# Edits to a minibinder against Hfq

The target was the bacterial RNA-binding protein Hfq.

Target sequence: MSDAINLQEAILKEVRRDKVPVTLFLMNGFQLRGVITGYDSFVVVLVSDGKQQMIYKHAISTLAPMKPLKAAAATA

Starting binder sequence: SELEEAIAGMPFSIGDGADPLALRILKRYAKRVKRRFPKRPELKKIAEKYIKEIEKLQKDKNVKKKDIQNVELRFYVALMRVKANQ

The two are predicted to dock like this:
């Protein structure tokens, strides 16, 4: 059964696998748009305009995908 | 379709804890859904319901990340059900 950590992992797995473009809303109010190419327990790697950025998960408030995600629907 | 595009842009919280920014972003999204679909009263009702739930969480001193994620999921599922009935 899913919990909060499982949902985050499912979302990250899907957007990385399918190269779904996302907007990352950062805690400081900054926004980054791009494709997630990697992640682990602490960081997310985003590619935007050919530039690779490593962003600590604690700096990220919210992820907004550009396409509906199957992972979110599965927990209903 | 316009509904599919709106659903695709729905925000989901990431990170460690319950934070006011995530609730503010989700509320702004819900208000946009309400405004964008004036001929769809079912979408207006759904958006209004979730605006109220978000505002309740904004006032809750004990809000947890799970509470935010549960509201996000329920809102997403409600919108997906409307899309499925088109």
């Amino acid at each position: 059964m899913s919990d909060a950590i499982n949902l985050q992992e499912a979302i990250l797995k899907e957007v990385r696998r399918d190269k779904v473009p996302v907007t990352l809303f950062l805690m400081n109010g900054f926004q980054l748009r791009g494709v997630i190419t990697g992640y682990d327990s602490f960081v997310v790697v985003l590619v935007s305009d050919g530039k690779q950025q490593m962003i600590y998960k604690h700096a990220i408030s919210t992820l907004a995908p550009m396409k509906p995600l199957k992972a979110a629907a599965a927990t209903a | 379709s316009e509904l599919e595009e709106a659903i695709a842009g729905m925000p989901f919280s990431i990170g460690d804890g319950a934070d006011p920014l995530a609730l503010r972003i989700l509320k702004r999204y819900a208000k946009r859904v309400k405004r964008r679909f004036p001929k769809r009263p079912e979408l207006k009702k759904i958006a209004e319901k979730y605006i109220k739930e978000i505002e309740k969480l904004q006032k809750d001193k004990n809000v947890k990340k799970k509470d935010i994620q549960n509201v996000e999921l329920r809102f997403y599922v409600a919108l997906m059900r409307v899309k499925a009935n088109q």

All structures and outcomes were computed, and none was measured experimentally.

## Trial 1: I25E+L73F

Binder Ile25, in helix 2, lay against target Phe25 and Thr62, and binder Leu73, in helix 4, against target Ala72 and Thr75. I25E+L73F was a predicted loss for binding and was dropped. The complex could not be modelled reliably, so the new contacts were unknown. A negative charge may have suited the target's strands poorly, or the larger ring may have crowded its helix.

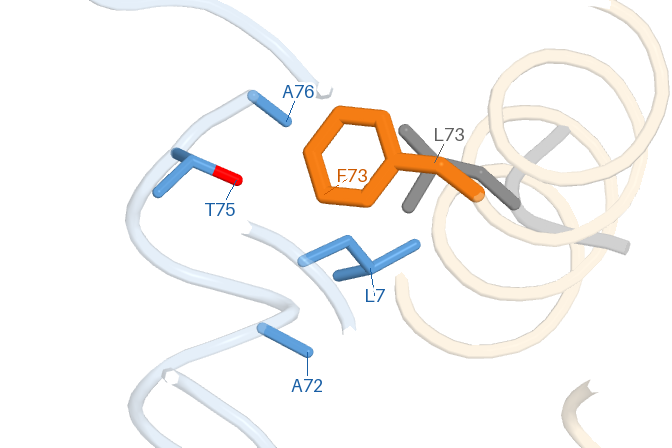
L73F near target Leu7, Ala72, Thr75 and Ala76, with the old side chain gray, the new one orange and target residues blue. Each close-up shows one of several predicted models, with close polar atoms joined by dashes; the description keeps to bonds found in a majority of the models.

## Trial 2: I14M+M80S

Ile14, in a binder loop, contacted target Gln8, Ile60 and Leu63 and shared a backbone hydrogen bond with Ser61. Binder Met80, in helix 4, grazed target Pro68. Predicted binding was on par with the starting design, which was retained.

Met14 kept those contacts, reached target Leu12 and Thr62, and added a backbone hydrogen bond to Gln8. Ser80 only brushed target Ala73 and Ala76. The site around position 14 apparently had room for a longer, flexible hydrophobic side chain.

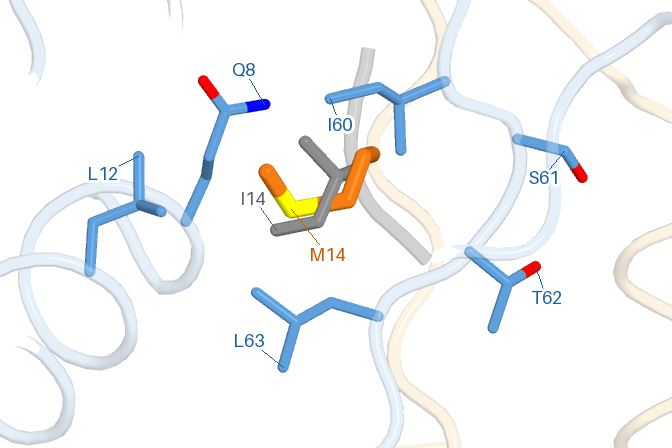
I14M with target Gln8, Leu12, Ile60, Ser61, Thr62 and Leu63.

## Trial 3: F12V+Y76L

Binder loop residue Phe12 rested on target Ile11, Pro65 and Ala72 and paired its backbone with Leu63. Binder Tyr76, in helix 4, touched target Ala72 and Ala73 and hydrogen-bonded to the Leu69 backbone. With F12V+Y76L, computed affinity held, and neither edit was kept.

Val12 met target Leu7 and Ile11 and preserved the Leu63 pairing, while Leu76 only skimmed target Leu7. The surviving backbone bond may explain why losing both rings was tolerated.

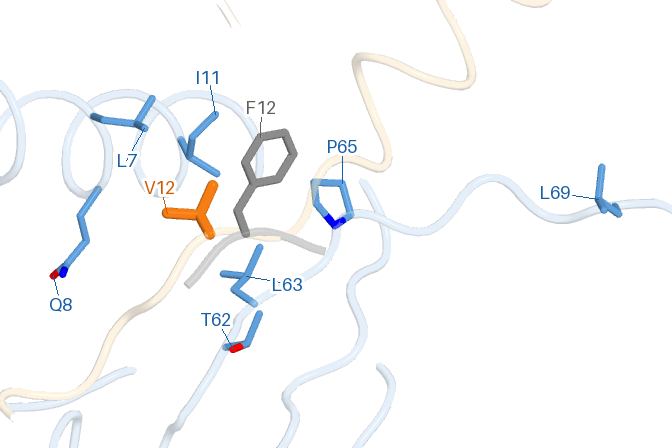
F12V with target Leu7, Gln8, Ile11, Thr62, Leu63, Pro65 and Leu69.

## Trial 4: F12W+D19F

This trial enlarged binder Phe12, beside target Ile11, Pro65 and Ala72, and replaced binder Asp19, in helix 2, which touched target Met27 and hydrogen-bonded to Ser61. The variant was expected to bind about as avidly as the starting design and was not adopted.

Trp12 reproduced the phenylalanine's contacts, and Phe19 found no stable partner. Binder Ala18 picked up target Met27, perhaps offsetting the loss of the aspartate.

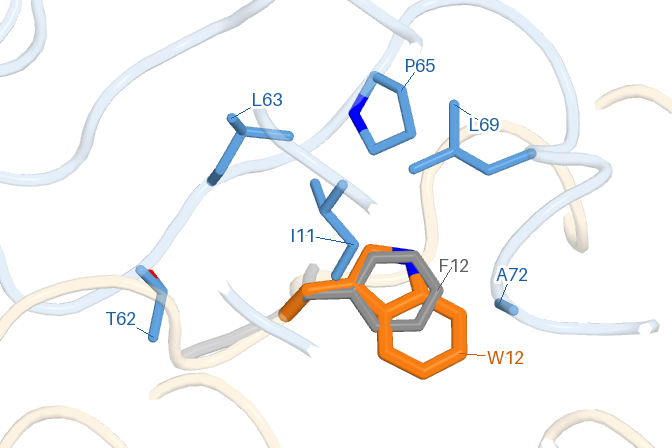
F12W with target Ile11, Thr62, Leu63, Pro65, Leu69 and Ala72.

## Trial 5: L21K+Q69L

Binder Leu21, in helix 2, sat against target Met27 and Ser61, and binder Gln69, in helix 4, against target Ala4. The prediction for L21K+Q69L was that binding went down, so the starting design stood. No dependable binding arrangement emerged. Placing a charge beside the nonpolar side chain of target Met27 was a plausible cost, although the edits were not separated.

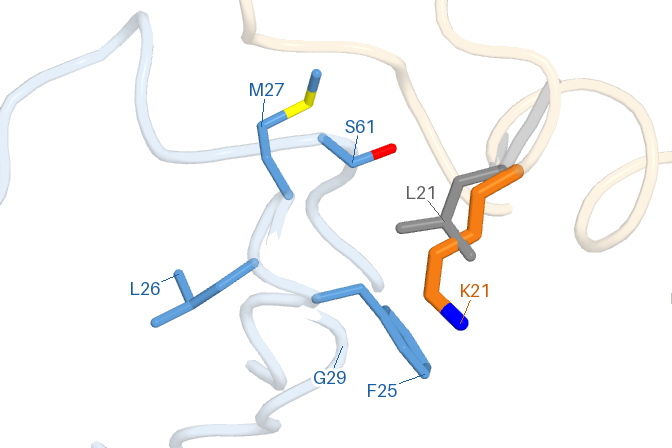
L21K with target Phe25, Leu26, Met27, Gly29 and Ser61.

## Trial 6: P20K

Binder Pro20, early in helix 2, had no lasting contact with the target. P20K was a predicted win for binding and gave the best design so far.

Lys20 had no target partner either, and the backbone bond from binder Gly9 to target Pro65 disappeared, so the contacts did not explain the gain. Replacing the rigid proline may have changed how the start of the helix settled.

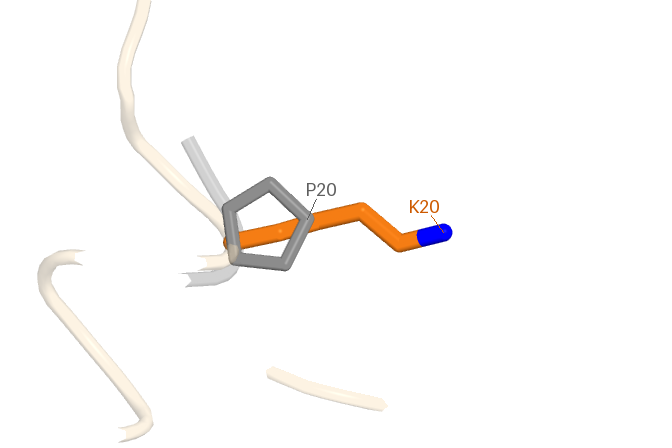
P20K, with no target residue near enough to be drawn.

## Trial 7: M10F+Q69L

Binder loop residue Met10 lightly touched target Leu63, Ala64 and Pro65, while binder Gln69 now lacked a regular partner. Modelled binding was level with the best design so far, and only P20K was carried forward.

Phe10 remained as peripheral as the methionine, and Leu69 met target Ala4 and Gln8. Elsewhere, a hydrogen bond to target Gln8 formed and one to Ser61 was lost, so gains and losses may have cancelled.

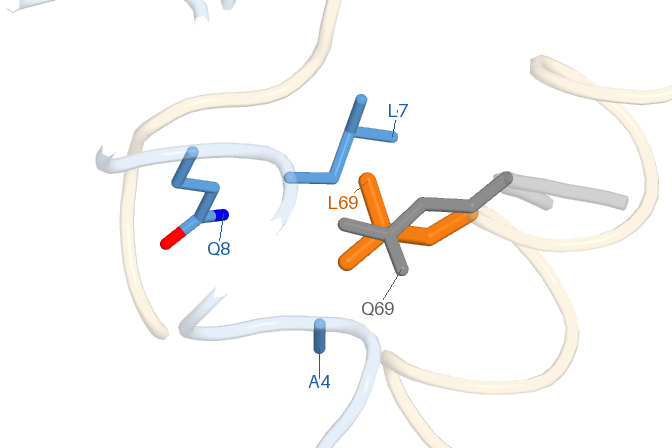
Q69L with target Ala4, Leu7 and Gln8.

## Trial 8: K83L

Binder Lys83, near the end of helix 4, did not engage the target consistently. As a result of K83L, predicted affinity decreased, and the edit was set aside. Leu83 also made no sustained contact, and binder Pro11 gained packing against target Thr62. These contacts offered no reason for the decline.

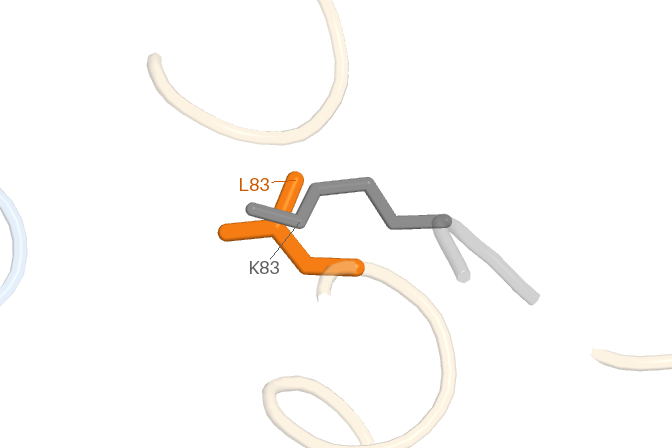
K83L, with no target residue within drawing distance.

## Trial 9: G15M+V77L

Binder loop residue Gly15 shared a backbone hydrogen bond with target Ser61, and binder Val77, in helix 4, touched target Ala76. The variant was expected to bind far less avidly than the best design so far and was discarded.

Its placement on the target was too uncertain to assign contacts. Glycine permits close approaches and unusual backbone angles, which the loop may have needed, but an effect of Leu77 could not be excluded.

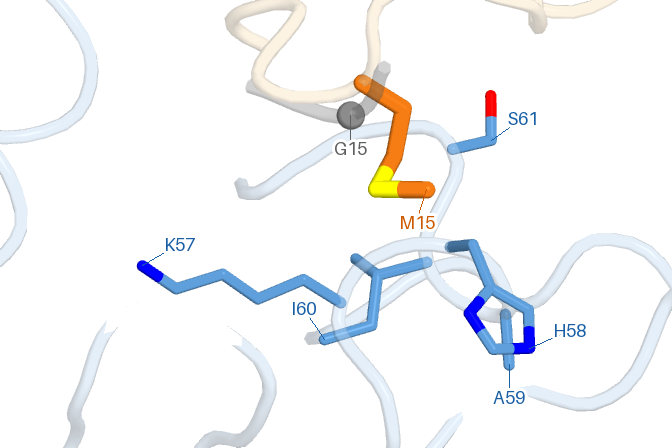
G15M with target Lys57, His58, Ala59, Ile60 and Ser61.

## Trial 10: M10F+Q69D

Binder Met10 still skimmed target Leu63, Ala64 and Pro65, and binder Gln69 still had no regular partner. The computed call for M10F+Q69D was that binding went up, and both edits joined P20K.

Phe10 stayed marginal, while Asp69 contacted target Leu7. Binder Glu4 and Ile7 gained packing against target Pro68, and binder Asp16 hydrogen-bonded to target Gln8. This variant differed from that of trial 7 only at position 69, so aspartate was favored over leucine alongside Phe10, possibly through a shift in how the binder sat.

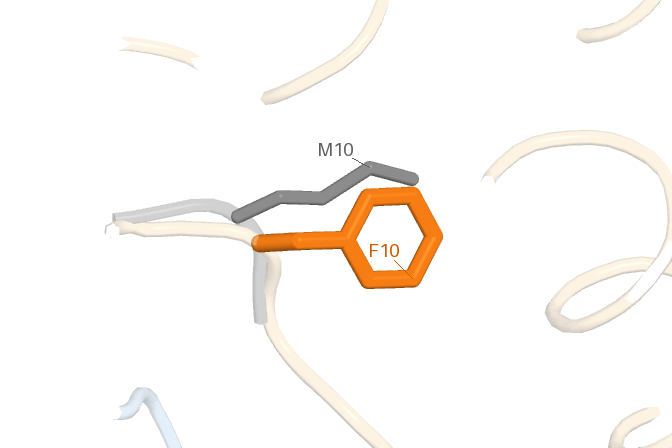
M10F, with no target residue close enough to appear.

## Trial 11: A6I+L21K

Binder Ala6, in helix 1, had no persistent target contact, whereas binder Leu21 lay against target Met27 and Ser61. A6I+L21K was a large predicted loss for binding and was rejected.

Ile6 remained unengaged. Lys21 still touched target Ser61 but exchanged packing against Met27 for a hydrogen bond to its backbone. Binder Gly15 also lost its pairing with target Ser61. Both variants containing Lys21 had fared poorly, suggesting that lysine was a bad substitute, though it was never tested alone.

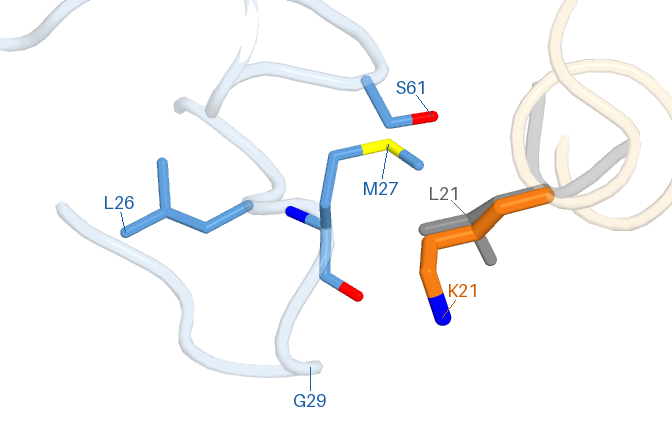
L21K with target Leu26, Met27, Gly29 and Ser61.

## Trial 12: S13R+K83L

Binder loop residue Ser13 brushed target Ser61 and Thr62, and binder Lys83 had no stable partner. Predicted binding was tighter than for the best design so far, and both edits were kept.

Arg13 grazed target Gln8, Ser61 and Thr62, and Leu83 grazed target Pro68. Binder Gly15 gained a backbone bond with target Ile60, while binder Pro11 and Ile14 reached target Thr62 and Lys57, respectively. Despite some lost packing, the loop may have seated better. K83L alone had been unfavorable, which pointed toward Arg13, but that test used an earlier design.

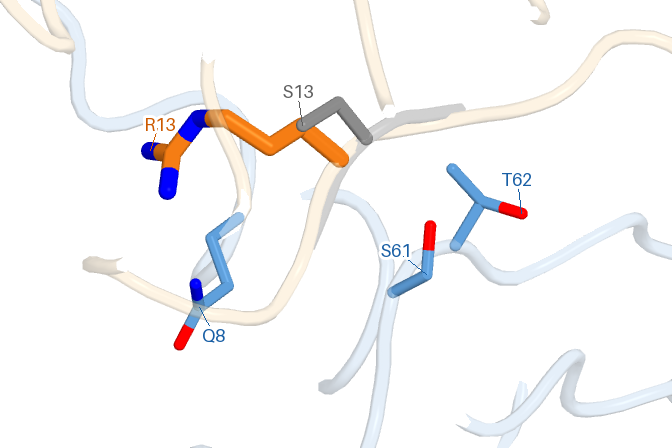
S13R with target Gln8, Ser61 and Thr62.

## Trial 13: E4H+F12M

Binder Glu4, in helix 1, touched target Pro68. Binder Phe12 contacted target Leu7, Ile11 and Pro65 and paired with the Leu63 backbone. With E4H+F12M, computed affinity fell sharply, and the pair was dropped.

No trustworthy model of the complex resulted. Earlier variants had tolerated valine and tryptophan at position 12, so losing phenylalanine was not a sufficient explanation. His4, the flexible Met12 or their combination could have been responsible.

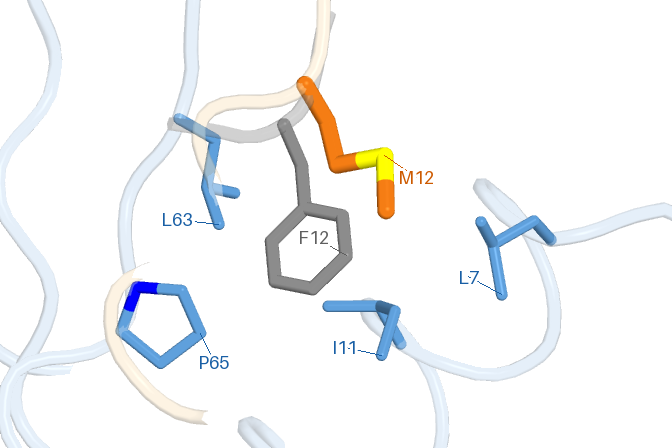
F12M with target Leu7, Ile11, Leu63 and Pro65.

## Trial 14: A8V+I25K

Binder Ala8, in helix 1, rested against target Met66 and Lys67, and binder Ile25 now touched only target Thr62. The variant was expected to bind more avidly than the best design so far and replaced it.

Val8 kept the same partners. Lys25 retained packing against target Thr62 and hydrogen-bonded to both Ser61 and Thr62, while binder Gly15 regained its backbone bond with target Ser61. Lysine's long hydrocarbon stem and hydrogen-donating tip probably suited these small polar residues, although Val8 may also have contributed.

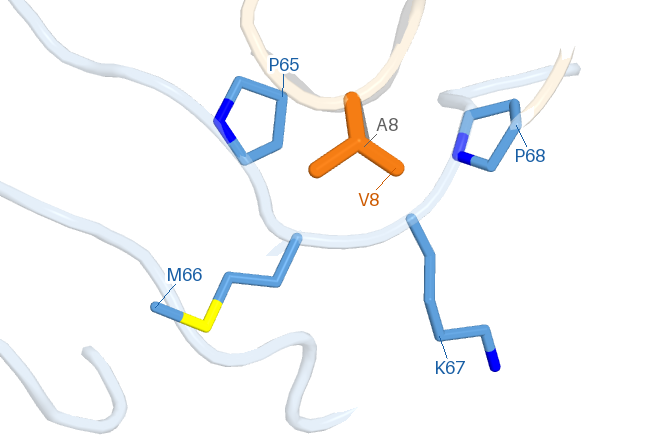
A8V with target Pro65, Met66, Lys67 and Pro68.

## Trial 15: K66L

Binder Lys66, in helix 4, made no sustained contact with the target. The prediction for K66L was that binding went down, and lysine was retained. Leu66 only just reached target Ala4. The edit may have exchanged a well-solvated charge for a hydrophobic group with little to bury against.

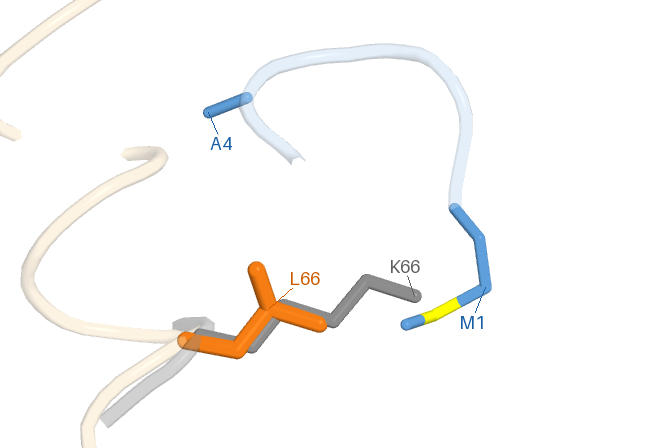
K66L with target Met1 and Ala4.

## Trial 16: L21M+E72D

Binder Leu21 now contacted only target Ser61, and binder Glu72, in helix 4, skimmed target Leu7. L21M+E72D was a heavy predicted loss for binding and was not kept.

Met21 added contact with target Met27, and Asp72 still skimmed target Leu7. In the binder loop, Asp16 gained a backbone bond with target Lys57, but the contacts that binder Pro11, Ile14 and Gly15 had acquired in trial 12 disappeared. These chemically mild edits may therefore have displaced the loop.

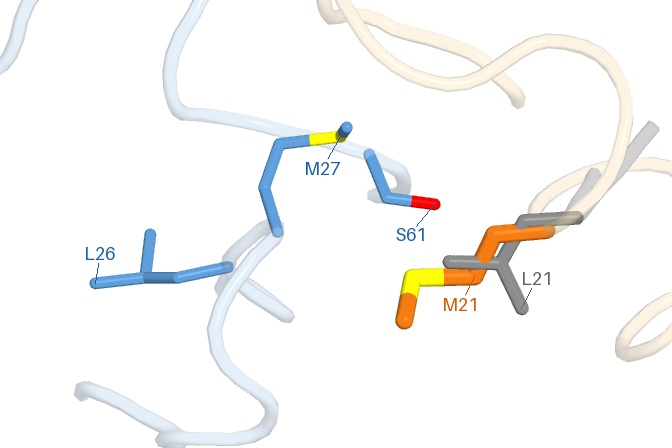
L21M with target Leu26, Met27 and Ser61.

## Trial 17: G15Q+K25T

Binder Gly15 paired with the backbones of target Ile60 and Ser61, and binder Lys25 hydrogen-bonded to target Ser61 and Thr62. As a result of G15Q+K25T, predicted affinity decreased greatly, and both edits were discarded.

Gln15 touched target Met27 and His58, bonded to the His58 backbone and kept the Ile60 pairing, but lost that with Ser61. The shorter Thr25 had no stable partner. The new contacts apparently could not replace the hydrogen bonds to target Ser61 and Thr62.

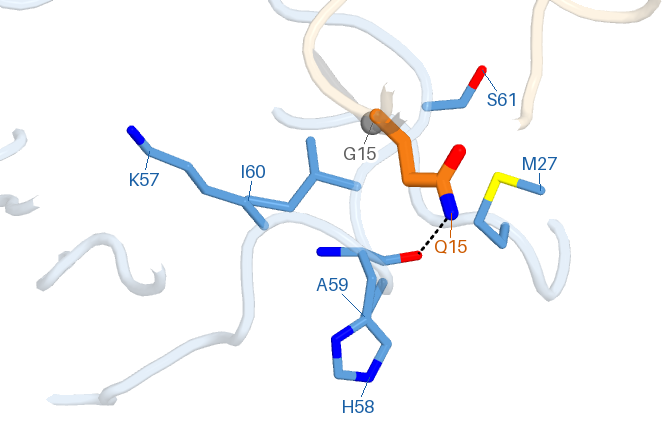
G15Q with target Met27, Lys57, His58, Ala59, Ile60 and Ser61.

## Trial 18: V8A+L73N

Binder Val8 lay against target Met66 and Lys67, and binder Leu73 against target Ile5, Leu7 and Ala76. The variant was expected to bind far less avidly than the best design so far and was rejected.

Ala8 kept the valine's partners, but Asn73 only brushed target Leu7, Ala72 and Thr75. Binder Lys25 also lost its hydrogen bonds to the target. A polar amide facing a hydrophobic patch was the likelier cause, although neither edit was isolated.

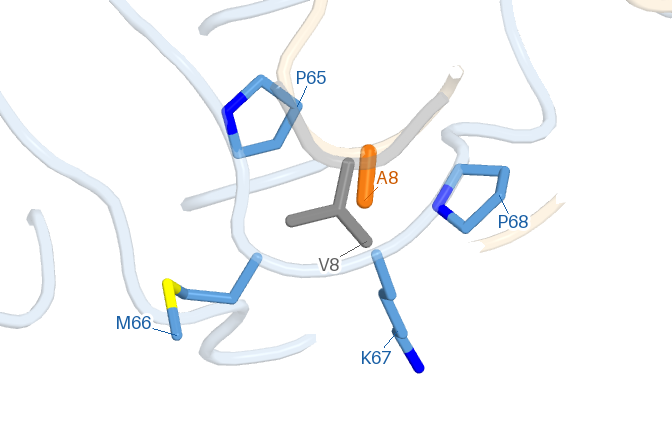
V8A with target Pro65, Met66, Lys67 and Pro68.

## Final design: A8V+M10F+S13R+P20K+I25K+Q69D+K83L

The design from trial 14 was the best overall. Its predicted binding was far better than that of the starting design, and its interface was modelled with confidence.

Final binder sequence: SELEEAIVGFPFRIGDGADKLALRKLKRYAKRVKRRFPKRPELKKIAEKYIKEIEKLQKDKNVKKKDIDNVELRFYVALMRVLANQ

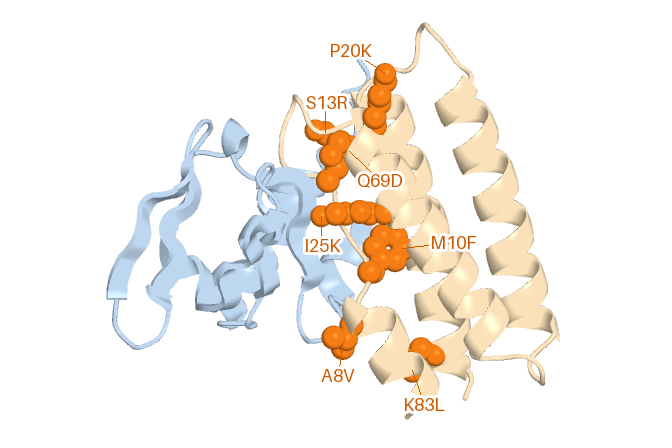
The whole final complex, with the target pale blue, the binder pale orange and side chains that differ from the start as orange spheres.

## What the predictions favored

The predictions favored a binder loop paired backbone to backbone with target Ile60, Ser61 and Leu63. Binder positions 12 and 14 carried hydrophobic side chains, with some latitude in shape, and glycine was preferred at 15. In helix 2, the favored residues were leucine at 21 and a lysine at 25 that hydrogen-bonded to target Ser61 and Thr62.

Packing around the loop completed the interface. Binder Glu4, Ile7 and Val8 covered target Met66 to Pro68, and hydrophobic binder Leu73 met target Ile5, Leu7 and Ala76. Binder Tyr76, Val77, Met80 and Leu83 supplied largely nonpolar contacts between target Pro68 and Ala73, with the tyrosine also bonding to the backbone of target Leu69.

The predictions disfavored variants with long side chains at binder position 15, lysine or methionine at 21, glutamate or threonine at 25, phenylalanine or asparagine at 73, or E4H+F12M. Those warnings came from paired edits, whereas K66L was unfavorable alone. Overall, preserving the hydrogen bonds along the target strand appeared to matter more than adding contacts nearby.